Mutating a nanobody against a bacterial TIR domain-containing protein

The starting design is a 112-residue nanobody (VHH) that sits against two helical stretches and neighboring loop residues of a TIR domain-containing protein from Candidatus Uhrbacteria. The structures are computed, so every effect on binding is a prediction and not a measurement.

Target sequence: MKILVLNISGQNPEVDRFLSELRTRIPEVEIQTHESQPGEIHVLWNIQEYLDQGIKFFLLPYTKEGVSNAWIEVIGCQRQGRPVKLLPVMFEGGKAPAGLAAAKYVRMDGGTTDVEREWNLFARGLRK

Starting nanobody: EVQLVESGGGLVQAGGSLRLSCVASGIQNPLLFAAWYRQPPGNERDWVATIFPEVTFIADSVKGRFTVSRDNAKNTLYLQMNSLEPEDTATYYCWDFVDGIWGQGTLVTVSS

Folding the sequences together gives this model.
């Protein structure tokens, strides 16, 4: 199982902890990271190179530092009927981008949410 | 006190089958988020399978041969092991993610 993290520049401990727990729960998961700058609209990113490696899951962290714009190309691929899946995850201080306001996301933002229920929802997303 | 107890291990010939059980005591709704690991003699502990409430993940090395399941009424996690090979010889452990608890293990020996 191969996942690309669409990360925003900078290190976020909440994201790092989530990825560490993911590796603990599903040790054979392969995780790569794509780094973007906040507000970047020119995509120097080649999604086809990741698709050629067999990546179909794209994890999108919503963090207080922002959200990568790389999701725009993933959605474009989905609209073309390609076998890609965007997996949004909400971390503390994060906001969904306006273009994804109606999209469901997994909640890891530290509220009163049942974290184990959110892990089940994330795991279901990997099996579809 | 919370405890996990594995059972069902033993000696079996290659090509055979075993079903391991992990029974939880002292907790409510145990093993909803749980895993099987195994430790071959003289080696590190290897992941075998993880169960979530609605989905399971199986290590590639045993995919198609092993199945994980749970019986909520009995607070029991199962590992069904089919087409056993000598490389499957190990002490098998269950682990509960929520409580962070390991069982003491059950030994499986697969002979040629």
């Amino acid at each position: 199982m191969k996942i690309l993290v669409l990360n925003i520049s900078g290190q976020n401990p909440e994201v790092d902890r989530f990825l560490s727990e993911l590796r603990t729960r599903i040790p054979e998961v392969e995780i790569q990271t794509h780094e973007s700058q906040p507000g970047e609209i020119h995509v120097l990113w080649n999604i086809q190179e990741y698709l050629d490696q067999g990546i179909k899951f794209f994890l999108l962290p919503y963090t207080k530092e922002g959200v990568s714009n790389a999701w725009i190309e993933v959605i474009g691929c989905q609209r073309q009927g390609r076998p890609v899946k965007l997996l949004p995850v909400m971390f503390e201080g994060g906001k969904a981008p306006a273009g994804l306001a109606a999209a469901k996301y997994v909640r890891m933002d530290g509220g009163t949410t049942d974290v184990e229920r959110e892990w089940n929802l994330f795991a279901r997303g990997l099996r579809k | 006190e919370v405890q996990l107890v594995e059972s069902g291990g033993g000696l079996v010939q290659a090509g055979g089958s075993l079903r391991l059980s992990c029974v939880a005591s002292g907790i409510q709704n145990p093993l909803l988020f749980a895993a099987w690991y195994r430790q071959p003699p003289g080696n590190e502990r290897d992941w075998v399978a993880t169960i979530f409430p609605e989905v399971t993940f199986i290590a590639d090395s045993v995919k198609g041969r092993f199945t994980v399941s749970r019986d909520n009424a009995k607070n029991t996690l199962y590992l069904q092991m089919n087409s056993l090979e000598p490389e499957d010889t190990a002490t098998y452990y269950c682990w509960d993610f929520v409580d962070g608890i390991w069982g003491q293990g059950t030994l499986v020996t697969v002979s040629s």

Numbering is sequential along each chain, not by an antibody scheme. In the binder's CDR2, T50, F52, P53, E54, V55 and F57 cover a patch that includes target R25, I26, N120, A123 and R124. CDR1 and CDR3 reach target T24, R25 and E116, while the framework meets target T24, P27 and E28. Each candidate carries mutations in the binder and is compared with the baseline, the best design so far.

The first candidate combines P53E, T56P and F97Y. P53 packs on target N120, T56 grazes R127, and F97 rests on T24 and R25. Predicted association is strongly disfavored relative to the baseline, and no reliable pose emerges. Removing one proline and adding another may reshape CDR2, though F97Y could also contribute.

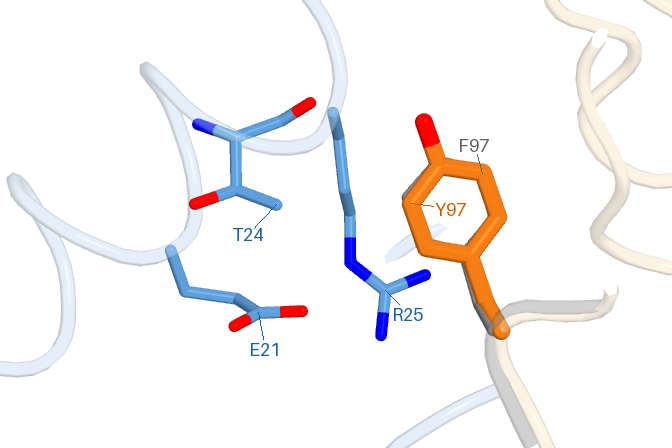
F97Y overlaid on the baseline pose near target E21, T24 and R25, with the old side chain gray, the new one orange and target residues blue. In every panel, a dashed line is a polar contact in that particular model; the text goes by what most predictions agree on, which may be fewer bonds.

F97L and V98N alter CDR3, where F97 lies on target T24 and R25, and V98 on E116. With these mutations, the predicted verdict for binding is improvement. L97 keeps the packing on R25, and N98 lightly touches R25 and E116. A polar residue may suit these charged neighbors, but the contacts do not clearly explain the gain. Both mutations enter the baseline.

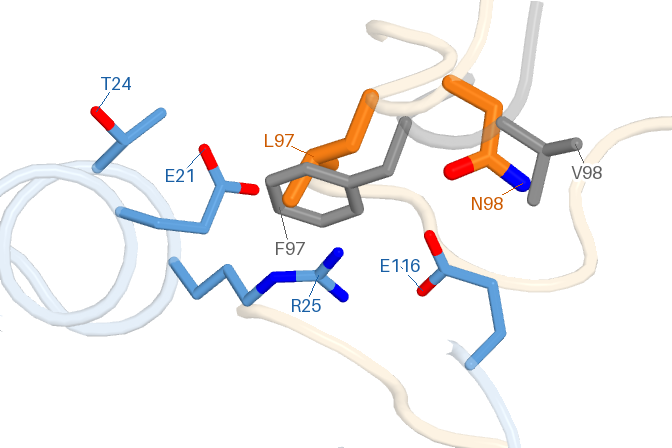
F97L and V98N beside target E21, T24, R25 and E116.

F52D and P53S replace a ring lying against target R25, I26, W119 and A123, and the proline on N120. This variant's predicted binding is judged far worse, with no dependable placement. Aspartate probably cannot stand in for a broad nonpolar surface, and serine may loosen the loop.

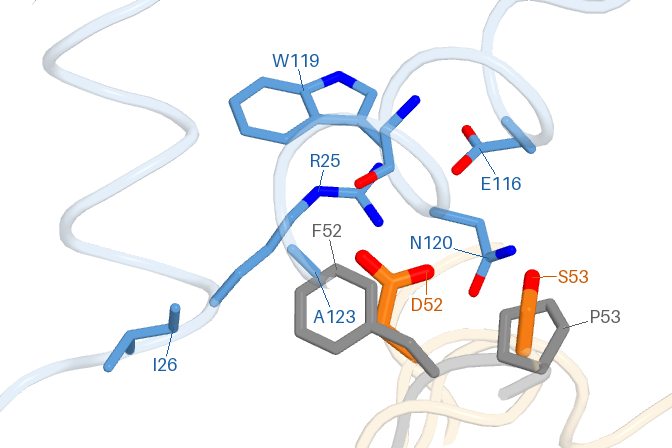
F52D and P53S overlaid on the baseline pose near target R25, I26, W119 and N120.

F52E changes the same ring, together with T56N at the edge of target R127. Modeled association is heavily disfavored, and the pose is uncertain. Although glutamate could pair with R25, burying its charge beside I26 and W119 is likely to be costly.

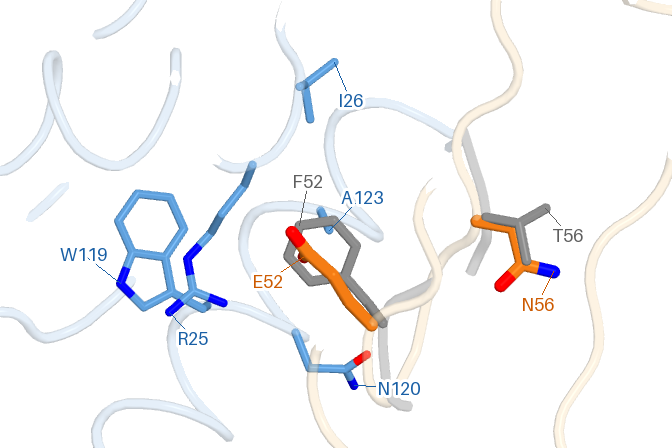
F52E and T56N overlaid on the baseline pose near target R25, I26 and W119.

F52Y adds a hydroxyl to that ring, while T56L and I58L change residues that brush target R127 and E28, respectively. The predicted verdict is severe impairment, without a trustworthy pose. The site may have no room for the hydroxyl, although the leucines cannot be excused.

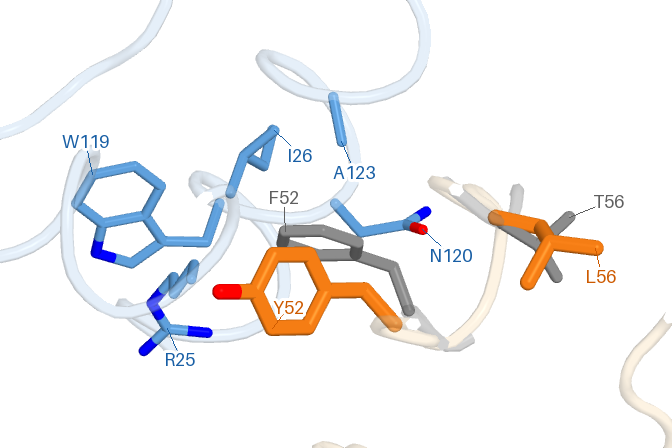
F52Y and T56L overlaid on the baseline pose near target I26, W119 and A123.

The next candidate carries F33L, F57W and N98D. F33 packs on target E116, which N98 grazes, and F57 lies among M1, I26, A123, L126 and R127. Its computed binding is much weaker, and the complex is poorly defined. Tryptophan may overfill its site, and D98 may repel E116.

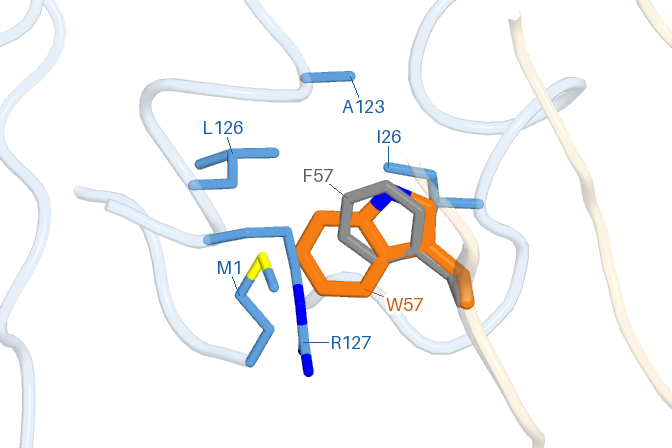
F57W overlaid on the baseline pose near target M1, I26, A123, L126 and R127.

F33H, E54D and I58V come next. F33 rests on target E116, I58 skims E28, and E54 hydrogen bonds to N120 and forms a salt bridge with R124. Predicted association is favored over the baseline. H33 adds hydrogen bonds to R25 and the E116 backbone, D54 preserves the glutamate's interactions, and V58 still skims E28. The new bonds may help, but no mutation is isolated. All three are carried forward.

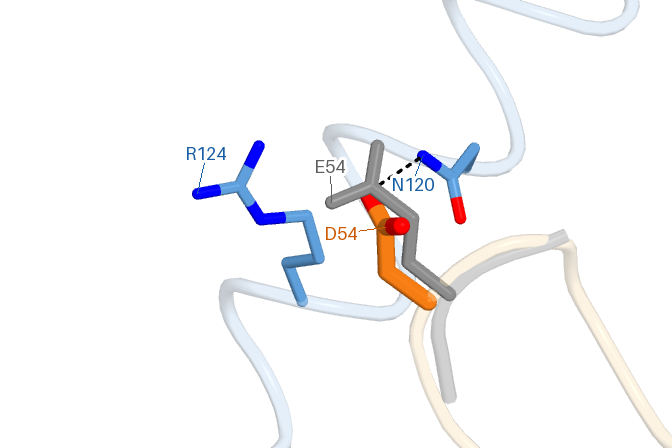
E54D beside target N120 and R124.

D54Y and N98S replace the acid that engages target N120 and R124, and the asparagine now packed on E116. The expected verdict for binding is marked impairment, with no convincing pose. Tyrosine cannot form the salt bridge, which plausibly accounts for part of the loss.

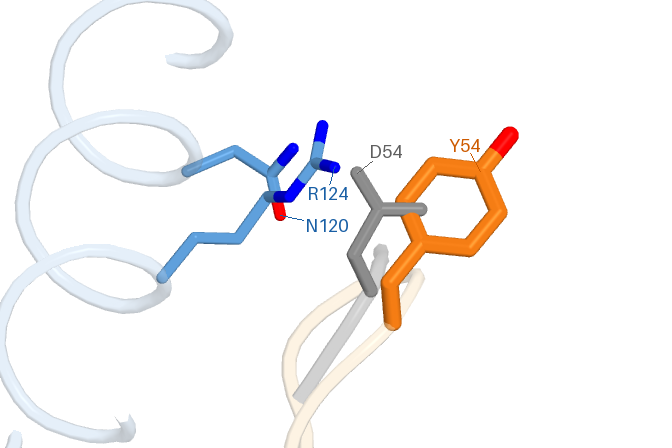
D54Y beside target N120 and R124.

H33V, W95H and N98H affect the histidine bonded to target R25 and E116, the tryptophan on T24, and the asparagine on E116. Predicted binding is judged better. V33 only brushes its partners and H95 makes no lasting contact, but H98 hydrogen bonds to E116, and binder L32 now packs there too. These gains may outweigh the losses, so the bonds of H33 appear dispensable. This candidate becomes the baseline.

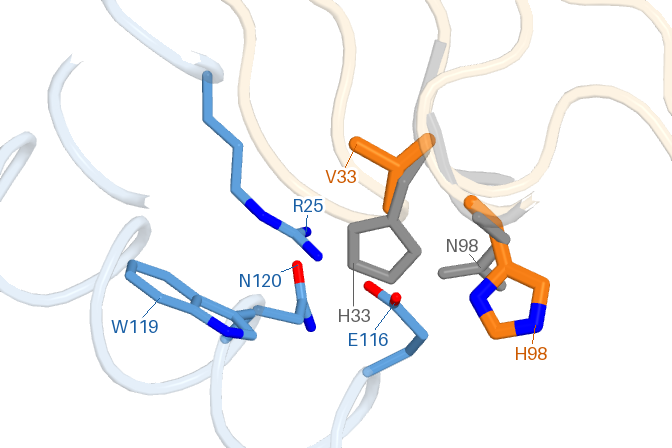
H33V and N98H beside target R25, E116, W119 and N120.

V33F restores the original residue where valine grazes target R25 and E116, and P53G removes the proline on N120. Modeled association is strongly disfavored, and the binder has no clear placement. Since earlier baselines accommodate F33, the flexibility of glycine is the likelier cause.

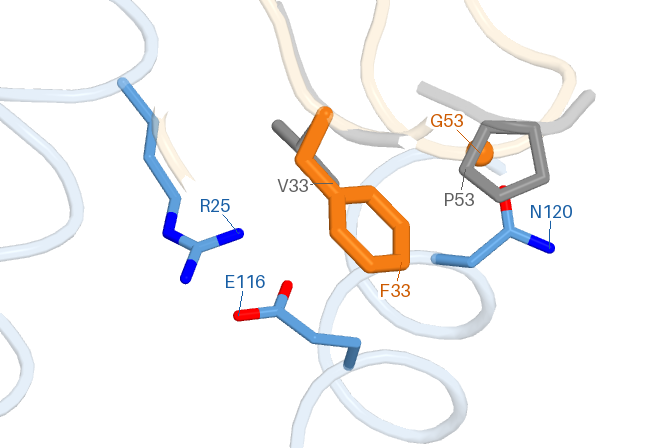
V33F and P53G overlaid on the baseline pose near target R25, E116 and N120.

F52V, T56Y and V58I change the ring against target I26 and W119, and the light contacts with R127 and E28. The predicted verdict is a large impairment, with an unresolved pose. Isoleucine is the original residue at 58, so suspicion falls on an underfilled site at 52 or added bulk at 56.

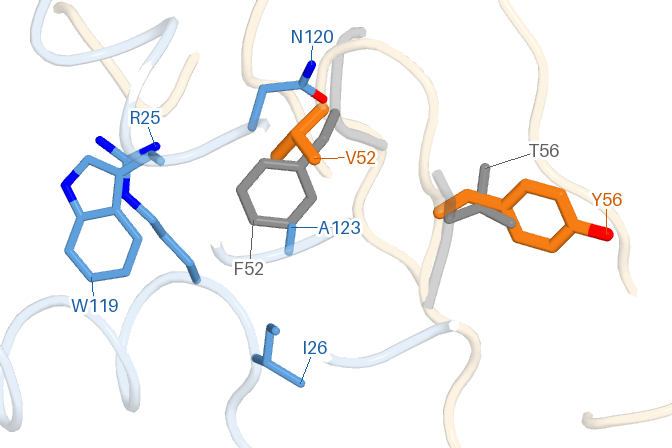
F52V and T56Y overlaid on the baseline pose near target R25, I26 and W119.

T50D, F52V and F57L replace the threonine bonded to the backbone of target R25 and both rings flanking I26 and A123. Computed binding is far worse, and no credible pose results. The smaller side chains probably leave gaps, while D50 may lose the hydrogen bond.

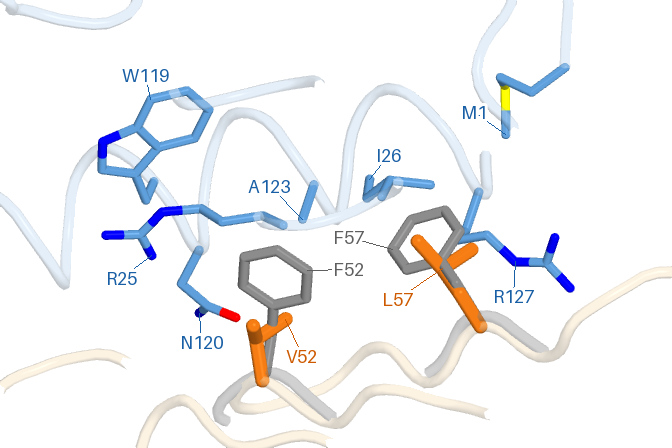
F52V and F57L overlaid on the baseline pose near target M1, I26, W119 and A123.

Another candidate joins F52V, at the ring on target W119, with V33Y and A59H, whose old residues barely reach E116 and E28, respectively. Predicted association is sharply disfavored, and the pose is unreliable. The recurrence of F52V with different partners suggests that nonpolar character alone is insufficient here.

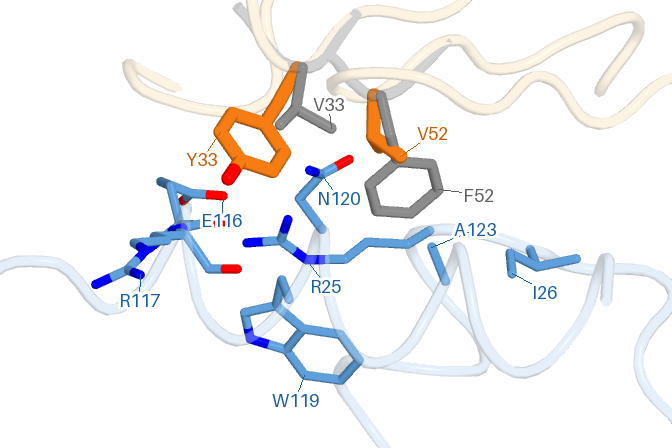
F52V and V33Y overlaid on the baseline pose near target R25, E116 and W119.

P53E, V55T and V58A alter the proline on target N120, the valine on A123, R124 and R127, and the valine skimming E28. The modeled verdict is severe impairment, with no settled pose. Losing proline may relax the loop, and threonine puts a hydroxyl into a nonpolar contact.

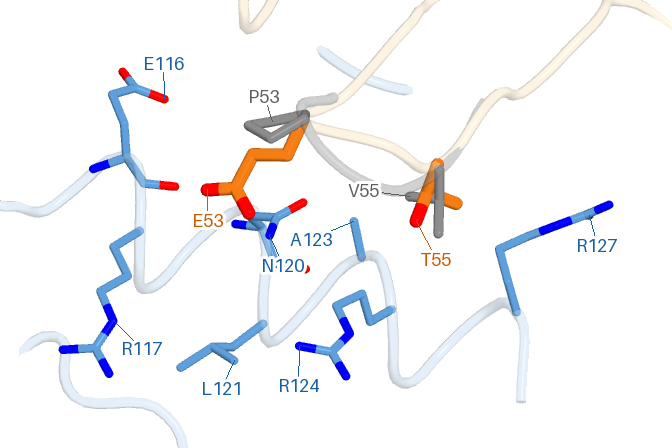
V55T and P53E overlaid on the baseline pose near target N120, A123, R124 and R127.

F52G, D54L and T56D remove the ring on target W119, the acid paired with R124, and the threonine near R127. Binding is predicted to be much poorer, and the placement is doubtful. An acid at 56 apparently cannot make up for the missing ring and salt bridge.

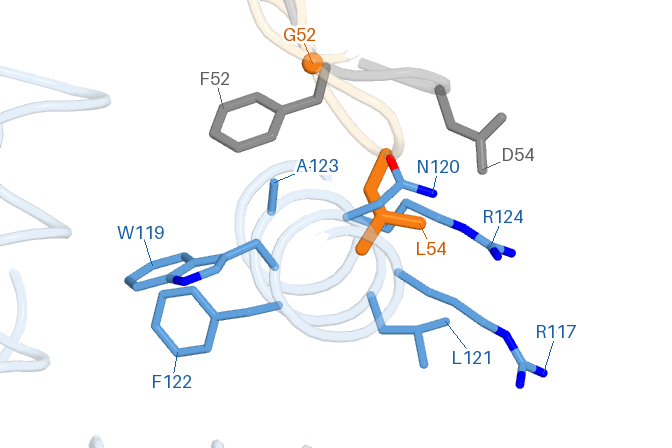
D54L and F52G overlaid on the baseline pose near target W119, N120, A123 and R124.

F52Y returns at the site lined by target I26 and W119, with A59Y near E28 and H98N at the hydrogen bond to E116. Computed association is heavily disfavored, without a dependable pose. Earlier baselines accommodate N98, so one or both tyrosines are more likely responsible.

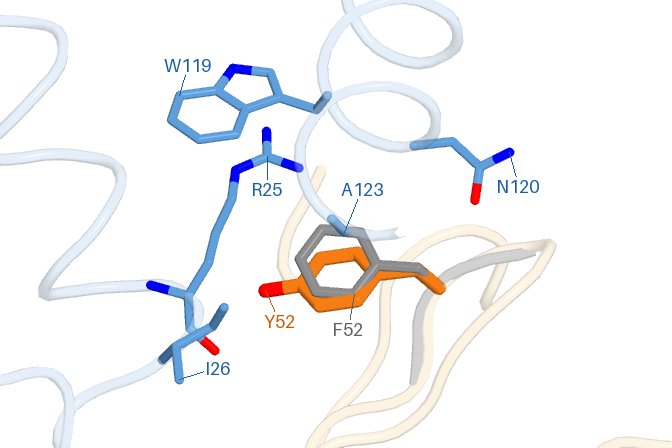
F52Y overlaid on the baseline pose near target R25, I26, W119 and A123.

L32K, D54Y and V58K change the leucine on target E116, the acid bound to N120 and R124, and the valine near E28. The predicted verdict is a large impairment. Y54 keeps a backbone hydrogen bond to N120 and packs on R124, but the side-chain hydrogen bond and salt bridge disappear. K32 finds no steady partner, K58 only grazes E28, and binder D60 loses its packing on E28. Neither lysine seems to compensate by pairing with a target acid.

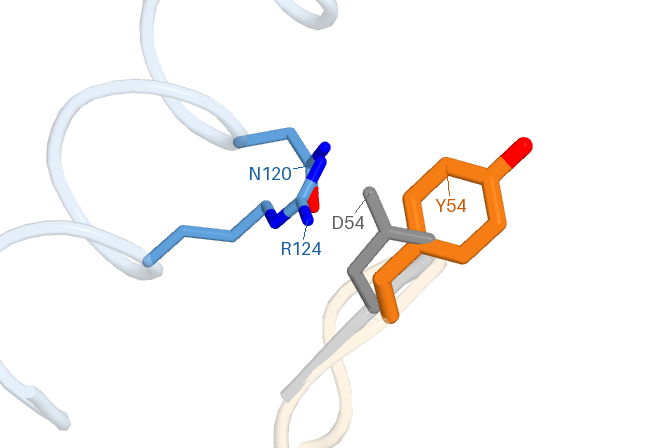
D54Y beside target N120 and R124.

L32Y and V55I enlarge the residue on target E116 and the one on A123, R124 and R127. Predicted binding is judged worse. Y32 still packs on E116, but binder H98 loses its hydrogen bond there, and I55 keeps A123 and R127 while losing R124. Extra bulk at either position may disturb the fit.

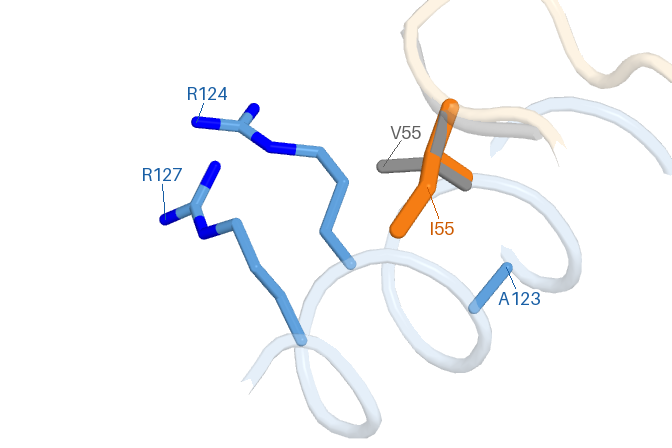
V55I beside target A123, R124 and R127.

F52P and V55I replace the ring on target I26 and W119 and the valine beside R124. Modeled association is strongly disfavored, with no reliable pose. Because the previous candidate keeps a pose with I55, the proline is the stronger suspect, as it both removes packing surface and constrains the backbone.

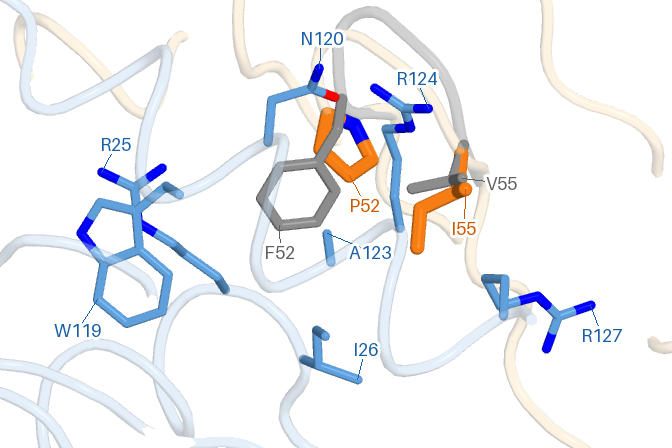
F52P and V55I overlaid on the baseline pose near target I26, W119, A123 and R124.

The best design is therefore the baseline established by H33V, W95H and N98H. It differs from the start by F33V, E54D, I58V, W95H, F97L and V98H, has a confidently modeled interface, and is predicted to bind far better.

Final nanobody: EVQLVESGGGLVQAGGSLRLSCVASGIQNPLLVAAWYRQPPGNERDWVATIFPDVTFVADSVKGRFTVSRDNAKNTLYLQMNSLEPEDTATYYCHDLHDGIWGQGTLVTVSS

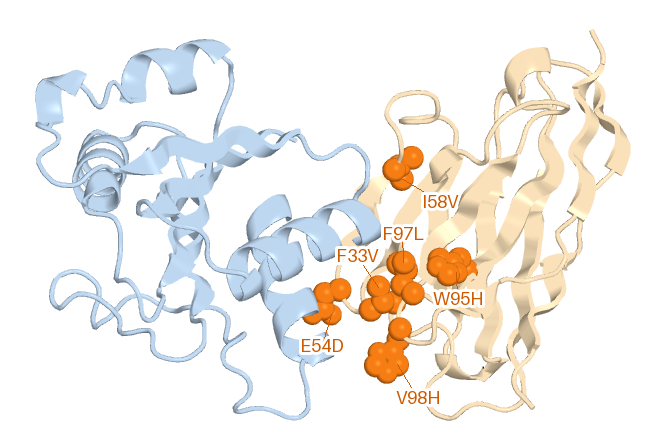
The final complex, with the target pale blue, the binder pale orange and side chains that differ from the start as orange spheres.

Against this target, the predictions favor a binder whose CDR2 carries the interface. F52 and F57 supply flat, nonpolar rings around target I26 and A123, P53 lies on N120, and a compact V55 fits against A123, R124 and R127. Position 54 favors an acid, aspartate or glutamate, that engages N120 and R124, while T50 hydrogen bonds to the R25 backbone. Outside CDR2, the preferred arrangement places a leucine at 32 and a hydrogen-bonding histidine at 98 against target E116, with framework W47 and D60 at the loop containing P27 and E28. Binder positions 33, 95 and 97 accept smaller residues.

The predictions argue against replacing either CDR2 phenylalanine, even with another aromatic residue, and against removing P53 or the charge at 54. Enlarging L32 and V55 together is also disfavored. Since no mutation is tested alone, these preferences are inferences from combinations, best supported at positions 52 and 53.